Scientist: Which surface does the binder cover? The target is a bacterial DUF4304 domain-containing protein.

Target: MNMQNFAQIVLDQFKFLISDYGFKRSKKRKHPWGYEFIFVNNTTGIRITYEYRETFLFIRLYKLVNGELIENSYPIKNNTVLHSFYLDDIVSIRNPKAAMYPLSGYSDDSEFHNKEHGLSLYVSRFAENLKTYAEDVLTGNFELFTELDQIVKKRAKQAR

Starting binder, a 64-residue minibinder: MSKEEEEKKEEELRARLAFLGVQEVPPTEVILSDELPPEIAALPLAHQIVYKRFRERLRELKSR

Structure prediction before any mutation:
Amino acid sequence: MNMQNFAQIVLDQFKFLISDYGFKRSKKRKHPWGYEFIFVNNTTGIRITYEYRETFLFIRLYKLVNGELIENSYPIKNNTVLHSFYLDDIVSIRNPKAAMYPLSGYSDDSEFHNKEHGLSLYVSRFAENLKTYAEDVLTGNFELFTELDQIVKKRAKQAR
Amino acid sequence: MSKEEEEKKEEELRARLAFLGVQEVPPTEVILSDELPPEIAALPLAHQIVYKRFRERLRELKSR
Repeated sequence: MNMQNFAQIVLDQFKFLISDYGFKRSKKRKHPWGYEFIFVNNTTGIRITYEYRETFLFIRLYKLVNGELIENSYPIKNNTVLHSFYLDDIVSIRNPKAAMYPLSGYSDDSEFHNKEHGLSLYVSRFAENLKTYAEDVLTGNFELFTELDQIVKKRAKQAR
Repeated sequence: MSKEEEEKKEEELRARLAFLGVQEVPPTEVILSDELPPEIAALPLAHQIVYKRFRERLRELKSR
């Protein structure tokens, strides 16, 4: 996979954060294993990361605290304050049929494996999901975080 | 592959798990087990799938 090409596809597909929702890109980090992008506006932070071998976008949405991203404390217990949640959990609540999986998990004849357009299409589905199912969070409405908090803590408790 | 080279690849592979958003990356012996660490099991399903694929790669490295 071409790392620079994938990073550019991600930036292109997520430009709507800047143009439509008032975000600015605060960080772009290249790691030996992948890329990390951070976008912030007045209320919300978005972290997008991917790892080269397992083509998947990890999209985390933060309720900013004094304009800053605050990482969740671990281990997650009932009294832990959670500042961020993953897009995957939002999608699972609002339209589980739109859930995305690592690219290698799709069949060989999936449109996502098209050599000319598949990767761009794959990334676009994450961007569509963010805009469609998390627009309230993008605009500073965090009412869903109460339900997400319950889901994450229940899952963490069952894993213990 | 030398022991030193294998250990370096294991450390690199473990470090890649940090992008999953966990605060502490599990030690190699925990990753190789069949059970999910609590911090991984608390993640969405797709993230757990990525973790399990890293487990498979680490198992392949150790079997050489």

Colleague: It covers a stretch of the target's sheet bearing Glu51, Phe58 and Tyr86, flanking loops with Trp33, Phe56 and Tyr101, and a helix carrying Arg155. All structures and binding effects here are computed, not measured. Each mutant is compared with the reference, the best design so far.

Scientist: In helix 1, binder Arg16 lies against target Trp33 and Arg53 and pairs with Glu51, while binder Phe19 touches target Trp33, Glu51 and Phe58. Does R16L/F19Q lose or gain affinity?

Colleague: Neither, by prediction, so the reference stays. Leu16 only grazes the target, and Gln19 rests on target Thr49 and Phe58. New packing by binder Ala15 and Val50 may offset the lost salt bridge.

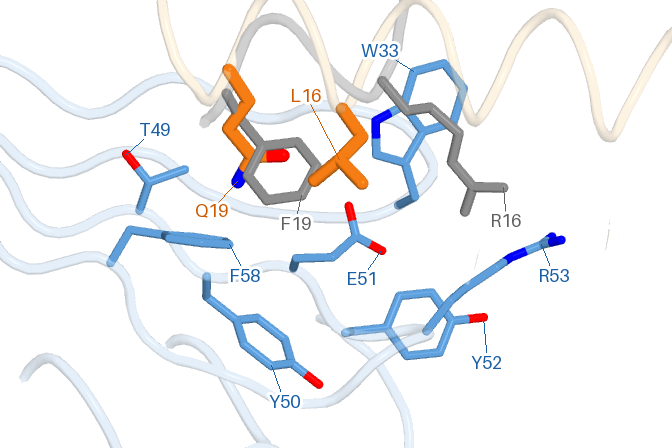
R16L/F19Q near target Trp33, Glu51 and Phe58, with old side chains gray, new ones orange and target residues blue. Dashes in these pictures mark polar contacts in a single prediction; the text goes by what most predictions agree on, which may be fewer bonds.

Scientist: Binder Leu43, in a loop, rests on target Tyr86 and makes a backbone hydrogen bond to Arg155. Binder Leu45 brushes target Tyr101. What's the verdict on L43E/L45F?

Colleague: Unfavorable: much weaker predicted binding, with no reliable pose. A carboxylate may be a poor substitute for leucine against an aromatic ring, though Phe45 could contribute.

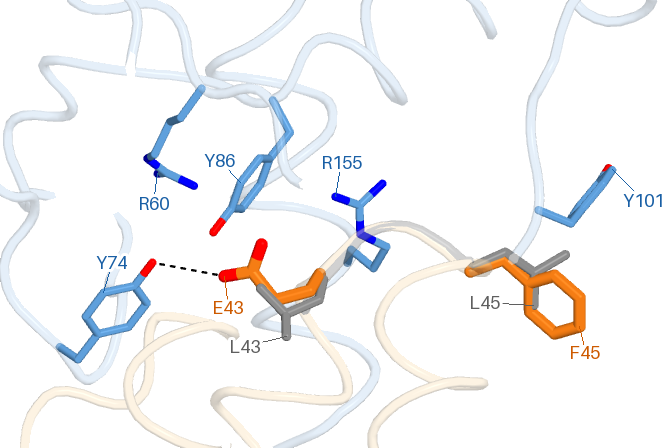
L43E/L45F with target Tyr86, Tyr101 and Arg155.

Scientist: Binder Gln23, in a loop, hydrogen-bonds to the backbone of target Tyr74. Binder His47, in helix 4, touches target Phe56, Phe58 and Tyr86 and hydrogen-bonds to Asp88. Does binding survive Q23G/H47E intact?

Colleague: Yes, and it is predicted to improve, making this the reference. Glu47 keeps the aromatic contacts, Gly23 almost lets go, and binder Val22 settles on target Tyr74. The contacts don't explain the gain, especially with Glu47 beside the target's negative Asp88.

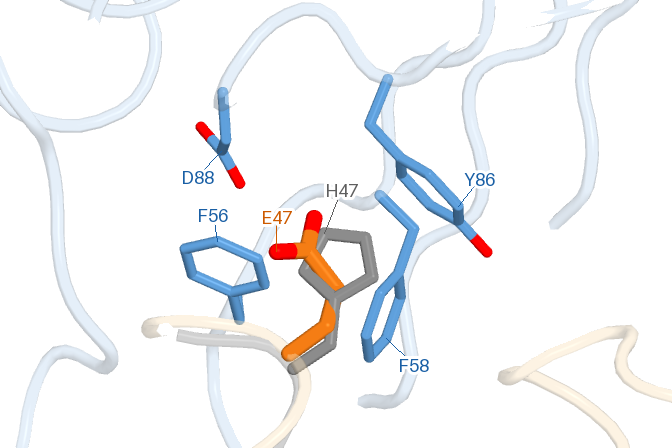
H47E with target Phe56, Phe58, Tyr86 and Asp88.

Scientist: Binder Leu20, in helix 1, touches target Phe58 and bonds to Tyr86 through its backbone. Glu24, in the following loop, has no lasting contact. If I introduce L20S/E24Y, does binding go down?

Colleague: No, it goes up in the prediction, and both replacements are carried forward. Ser20 still meets target Phe58, Tyr24 lies against target Tyr74, and binder Gly21 takes over the backbone bond. The added aromatic contact or the repacking of helix 1 could be responsible.

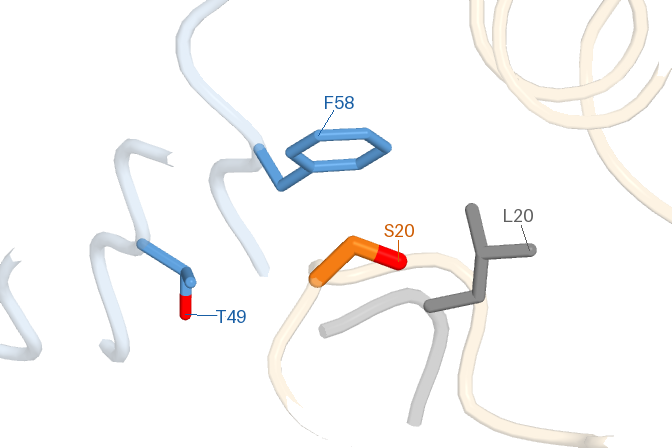
L20S with target Thr49 and Phe58.

Scientist: Binder Pro44, just before helix 4, sits on target Tyr86, Asp88 and Asp89. Binder Arg53, in that helix, touches target Glu54 and hydrogen-bonds to Ser104. Is P44E/R53L a loss or a gain?

Colleague: A large predicted loss, without a trustworthy pose. Glutamate would bring negative charge toward two aspartates, and leucine cannot make arginine's hydrogen bond. Either might be costly.

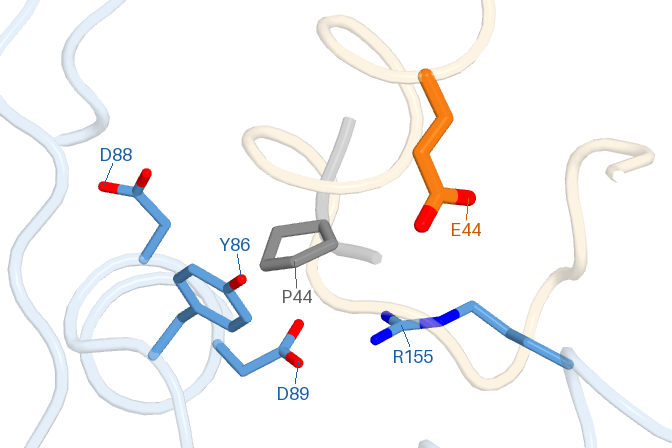
P44E with target Tyr86, Asp88 and Asp89.

Scientist: Binder Val22 now touches target Phe58 and makes a backbone bond to Tyr86, while Pro44 sits as before. What's the verdict on V22L/P44S?

Colleague: Unfavorable: weaker computed binding. Leu22 makes only glancing contacts. Ser44 hydrogen-bonds to target Asp88 but leaves Tyr86 and Asp89, so the new bond probably cannot repay the packing lost at both positions.

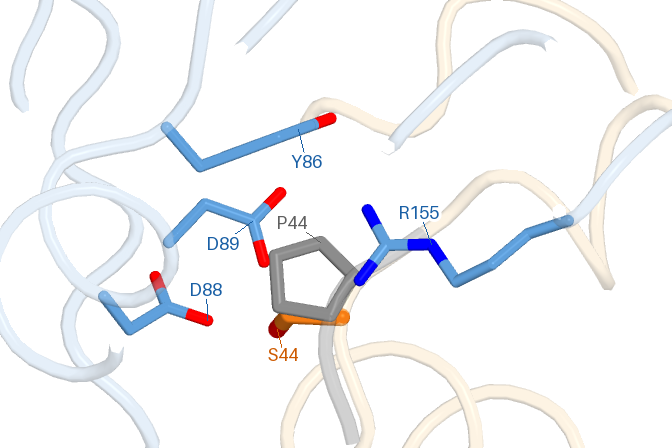
P44S with target Tyr86, Asp88 and Asp89.

Scientist: Binder Arg16 still pairs with target Glu51, and binder Ala41, in helix 3, skims target Arg155 and Ala159. Does binding come through R16F/A41V intact?

Colleague: No, it is predicted to weaken. Phe16 lies on target Trp33, Glu51 and Phe58, and Val41 reaches target Ala159. The salt bridge goes, but it also went with Leu16 at no net cost. Lost contacts at binder Phe19 and Val22 may matter more.

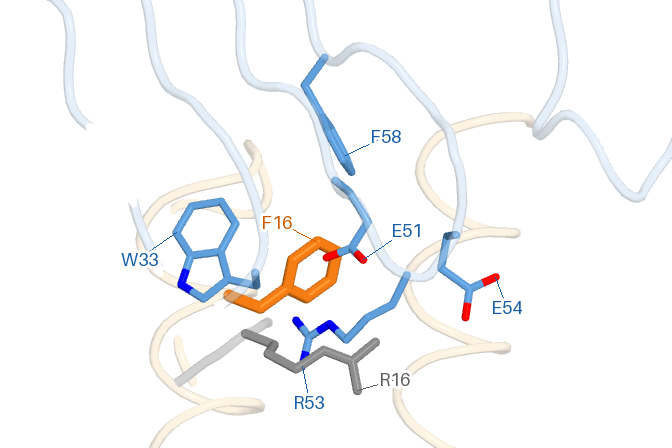
R16F with target Trp33, Glu51 and Phe58.

Scientist: Binder Ala42, in helix 3, touches target Ala156 and bonds to Arg155 through its backbone. Binder Arg57, in helix 4, pairs with target Glu54. With A42W/R57Y, does binding go down?

Colleague: No, the prediction holds about steady, and the reference stays. Trp42 reaches target Ile76, Tyr86 and Val152, while Tyr57 hydrogen-bonds to target Glu54. Extra nonpolar packing may balance Arg57's lost salt bridge and the contacts that binder Pro38 gives up.

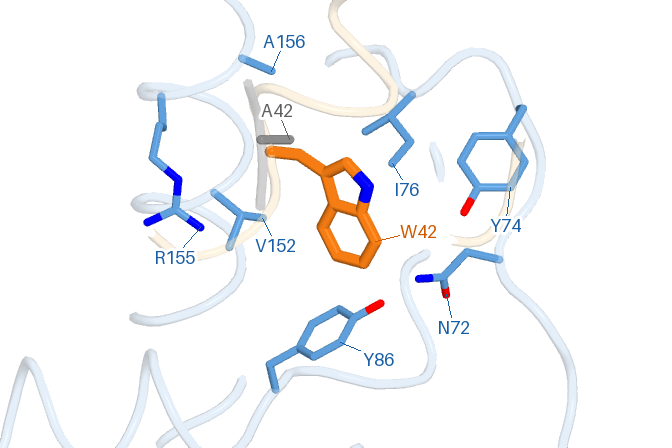
A42W with target Ile76, Tyr86, Val152 and Arg155.

Scientist: Binder Ala46, early in helix 4, touches target Phe56 and Tyr101, close to where Pro44 meets Tyr86. Does P44A/A46E lose or gain affinity?

Colleague: It is predicted to lose heavily, and no dependable pose emerges. Alanine lacks proline's rigid ring, and glutamate would put a charge among aromatic side chains. Both are plausible causes.

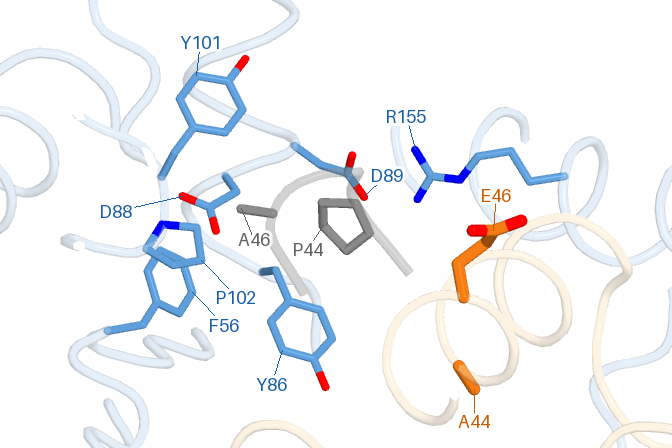
P44A/A46E with target Phe56, Tyr86, Asp88 and Tyr101.

Scientist: What's the verdict on R16K/P44I, which changes the binder's arginine at target Glu51 and its proline at target Tyr86?

Colleague: Unfavorable: far weaker predicted binding and an uncertain pose. Lysine keeps the charge, which casts suspicion on Ile44. Every mutant lacking Pro44 has fared worse, suggesting that its shape and stiffness matter, though it is never replaced alone.

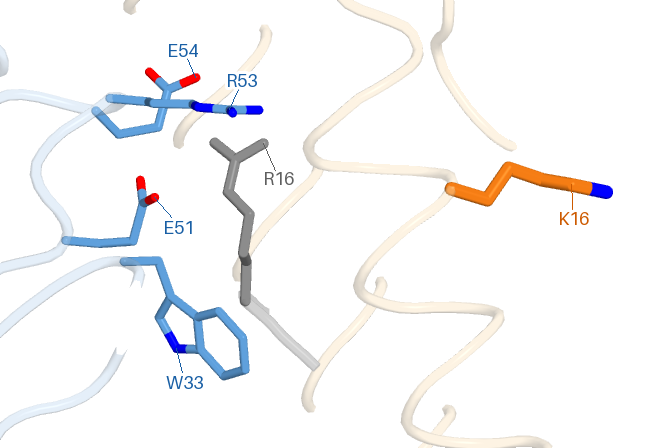
R16K with target Trp33, Glu51 and Arg53.

Scientist: Binder Phe19 now spreads over the target loop around Trp33, plus Thr49 and Glu51. Binder Leu43 rests on target Tyr86. Does binding survive F19K/L43W?

Colleague: Not intact: it weakens in the model. Trp43 touches target Phe58 and Tyr86, but Lys19 finds no stable partner, and binder Val22 loses its backbone bond. A loosened helix 1 may outweigh anything the larger ring adds.

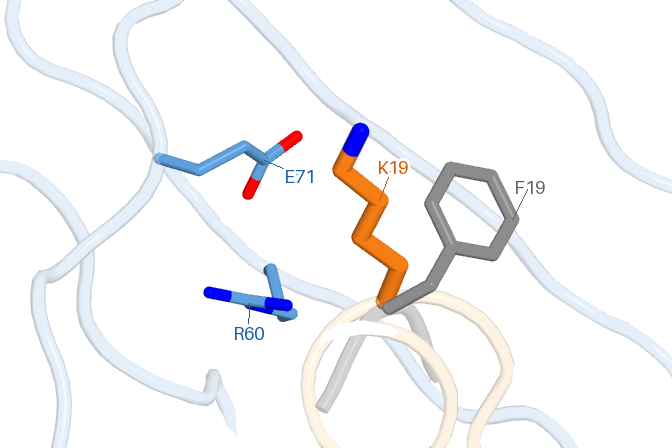
F19K with target Arg60 and Glu71.

Scientist: Binder Glu47 lies on target Phe56, Phe58, Tyr86 and Asp88. A turn along, binder Val50 touches target Glu54, Phe56 and Phe58. If I introduce E47L/V50D, does binding go down?

Colleague: Yes, predicted binding drops sharply. Leu47 keeps the aromatic contacts, while Asp50 leaves target Phe56 and sits near Glu54. Repulsion and lost nonpolar packing at Asp50 seem likely causes, but Leu47 cannot be cleared.

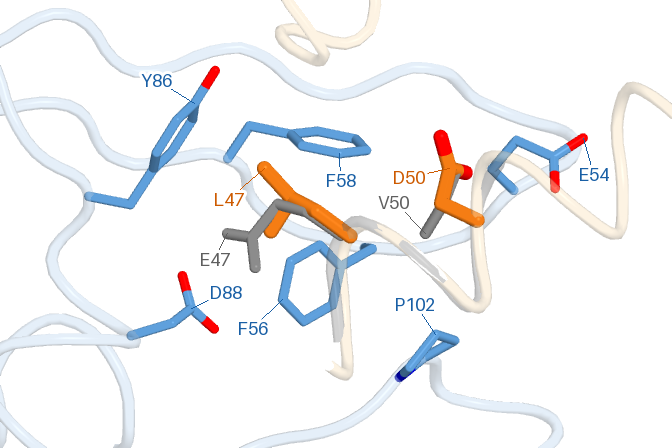
E47L/V50D with target Glu54, Phe56, Phe58 and Asp88.

Scientist: Binder Gly21 and Val22, at the end of helix 1, both make backbone bonds to target Tyr86, and Val22 touches Phe58. Is G21A/V22I a loss or a gain?

Colleague: A predicted gain, and it becomes the reference. Ala21 nestles against target Trp33, Glu51 and Phe58, its backbone bonding to Thr49 and Arg60. Ile22 keeps valine's contacts and adds a backbone bond to target Arg60. Slightly larger nonpolar groups seem to seat this segment better, even as binder Arg16 loses its salt bridge.

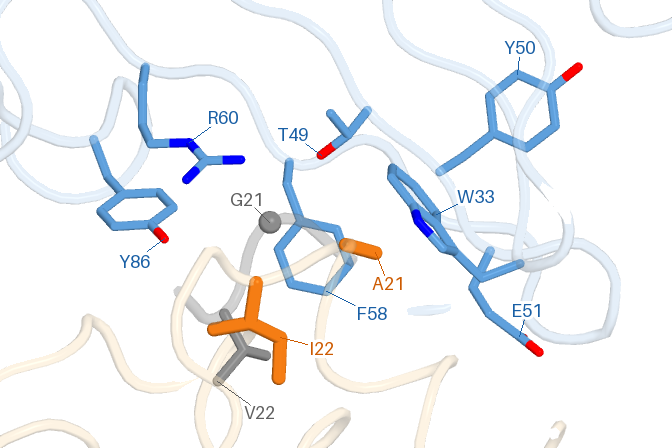
G21A/V22I with target Trp33, Thr49, Phe58, Arg60 and Tyr86.

Scientist: Binder Leu43 contacts target Tyr86 and Arg155, and binder Ile49, in helix 4, covers target Tyr101 and Pro102. What's the verdict on L43D/I49A?

Colleague: Unfavorable: much weaker computed binding, with no convincing pose. As with Glu43, an acid may suit the tyrosine poorly despite the nearby arginine. Ala49 may also be too short to cover its patch.

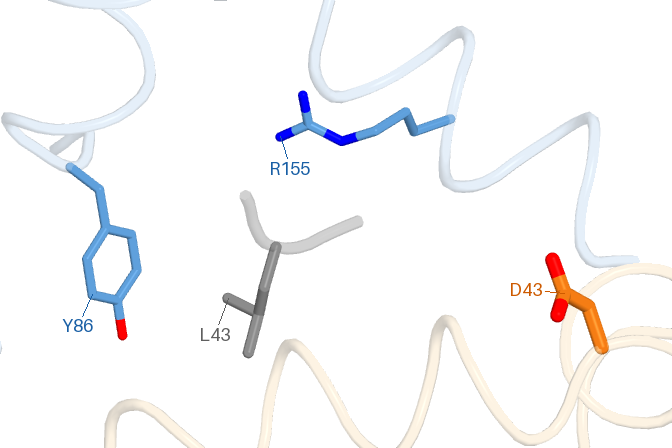
L43D with target Tyr86 and Arg155.

Scientist: Binder Ala46 meets target Phe56 and Tyr101, and binder Glu47 sits among the aromatics beside target Asp88. Does binding survive A46Y/E47K intact?

Colleague: No, it is predicted to weaken greatly, and the pose is unresolved. Tyrosine may be too bulky for alanine's space, but the charge reversal next door could matter as much.

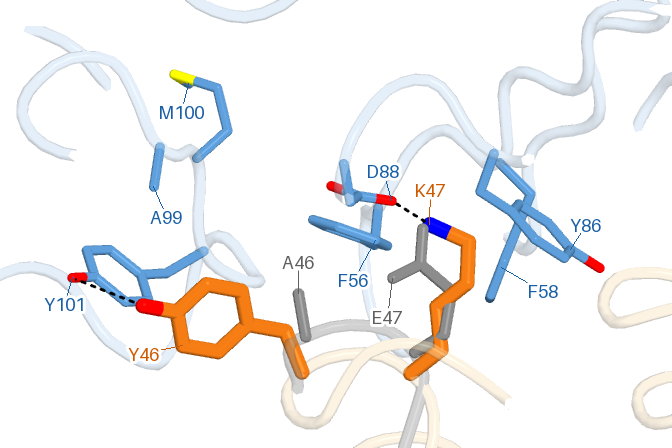
A46Y/E47K with target Phe56, Asp88 and Tyr101.

Scientist: Ala46 sits as before, and binder Arg57 now pairs with target Glu51 and Glu54, near the target's Arg53. With A46L/R57D, does binding go down?

Colleague: Yes, it falls steeply in the prediction. Leu46 keeps alanine's partners, while Asp57 trades both glutamates for a salt bridge to target Arg53, and helix 1's contacts shift. An acid probably suits this largely acidic patch poorly, and Leu46 may add crowding.

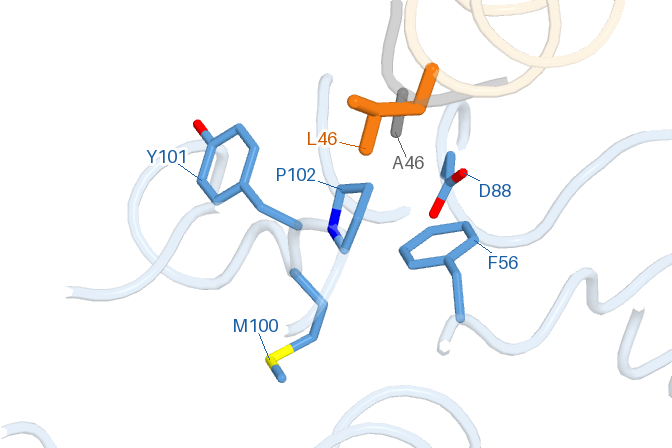
A46L with target Phe56, Tyr101 and Pro102.

Scientist: Binder Ala42 contacts target Arg155 and Ala156, and binder Glu47 remains beside target Asp88. Does A42S/E47K lose or gain affinity?

Colleague: It loses a great deal of predicted affinity. Ser42 keeps alanine's contacts and Lys47 forms a salt bridge with target Asp88, yet binder Ala21 and Ile22 lose their backbone bonds to target Arg60. Lysine may disturb the wider fit, so an attractive charge pair is no guarantee.

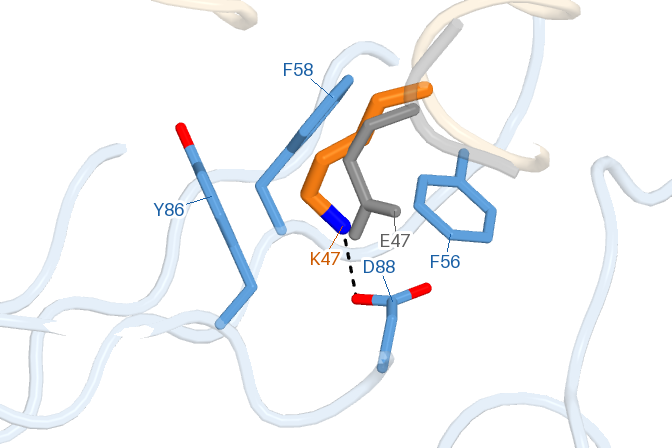
E47K with target Phe56, Phe58, Tyr86 and Asp88.

Scientist: Which design comes out best overall?

Colleague: The one carrying L20S/G21A/V22I/Q23G/E24Y/H47E. It is predicted to bind far better than the start, with a confidently modelled interface.

Final binder: MSKEEEEKKEEELRARLAFSAIGYVPPTEVILSDELPPEIAALPLAEQIVYKRFRERLRELKSR

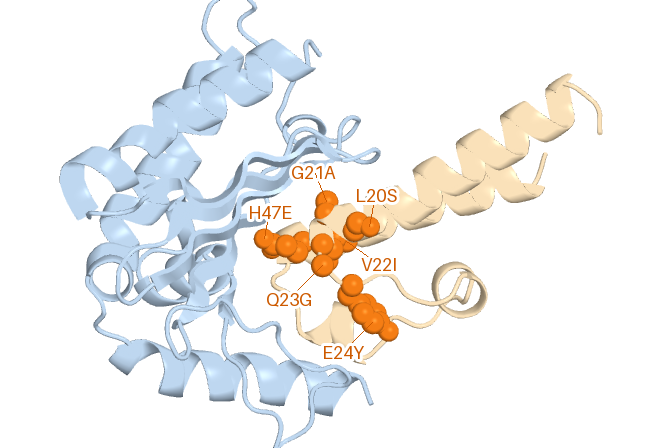
The final complex, with the target pale blue, the binder pale orange and side chains that differ from the start as orange spheres.

Scientist: What does this target want from a binder?

Colleague: The predictions favor nonpolar packing around target Phe58 and Tyr86, supported by backbone hydrogen bonds. On the binder, that means small Ala21 and branched Ile22 against the sheet, Leu43 and rigid Pro44 on the tyrosine, and compact Ala46 with Ile49 and Val50 along the target's loops. They favor glutamate at 47 and retain arginines at 53 and 57 facing target Glu54.

They disfavor acids at binder positions 43, 50 and 57, larger residues at 46, lysine at 19 or 47, and any replacement tried for Pro44. Since every mutant changes two residues, these preferences remain inferences from pairs.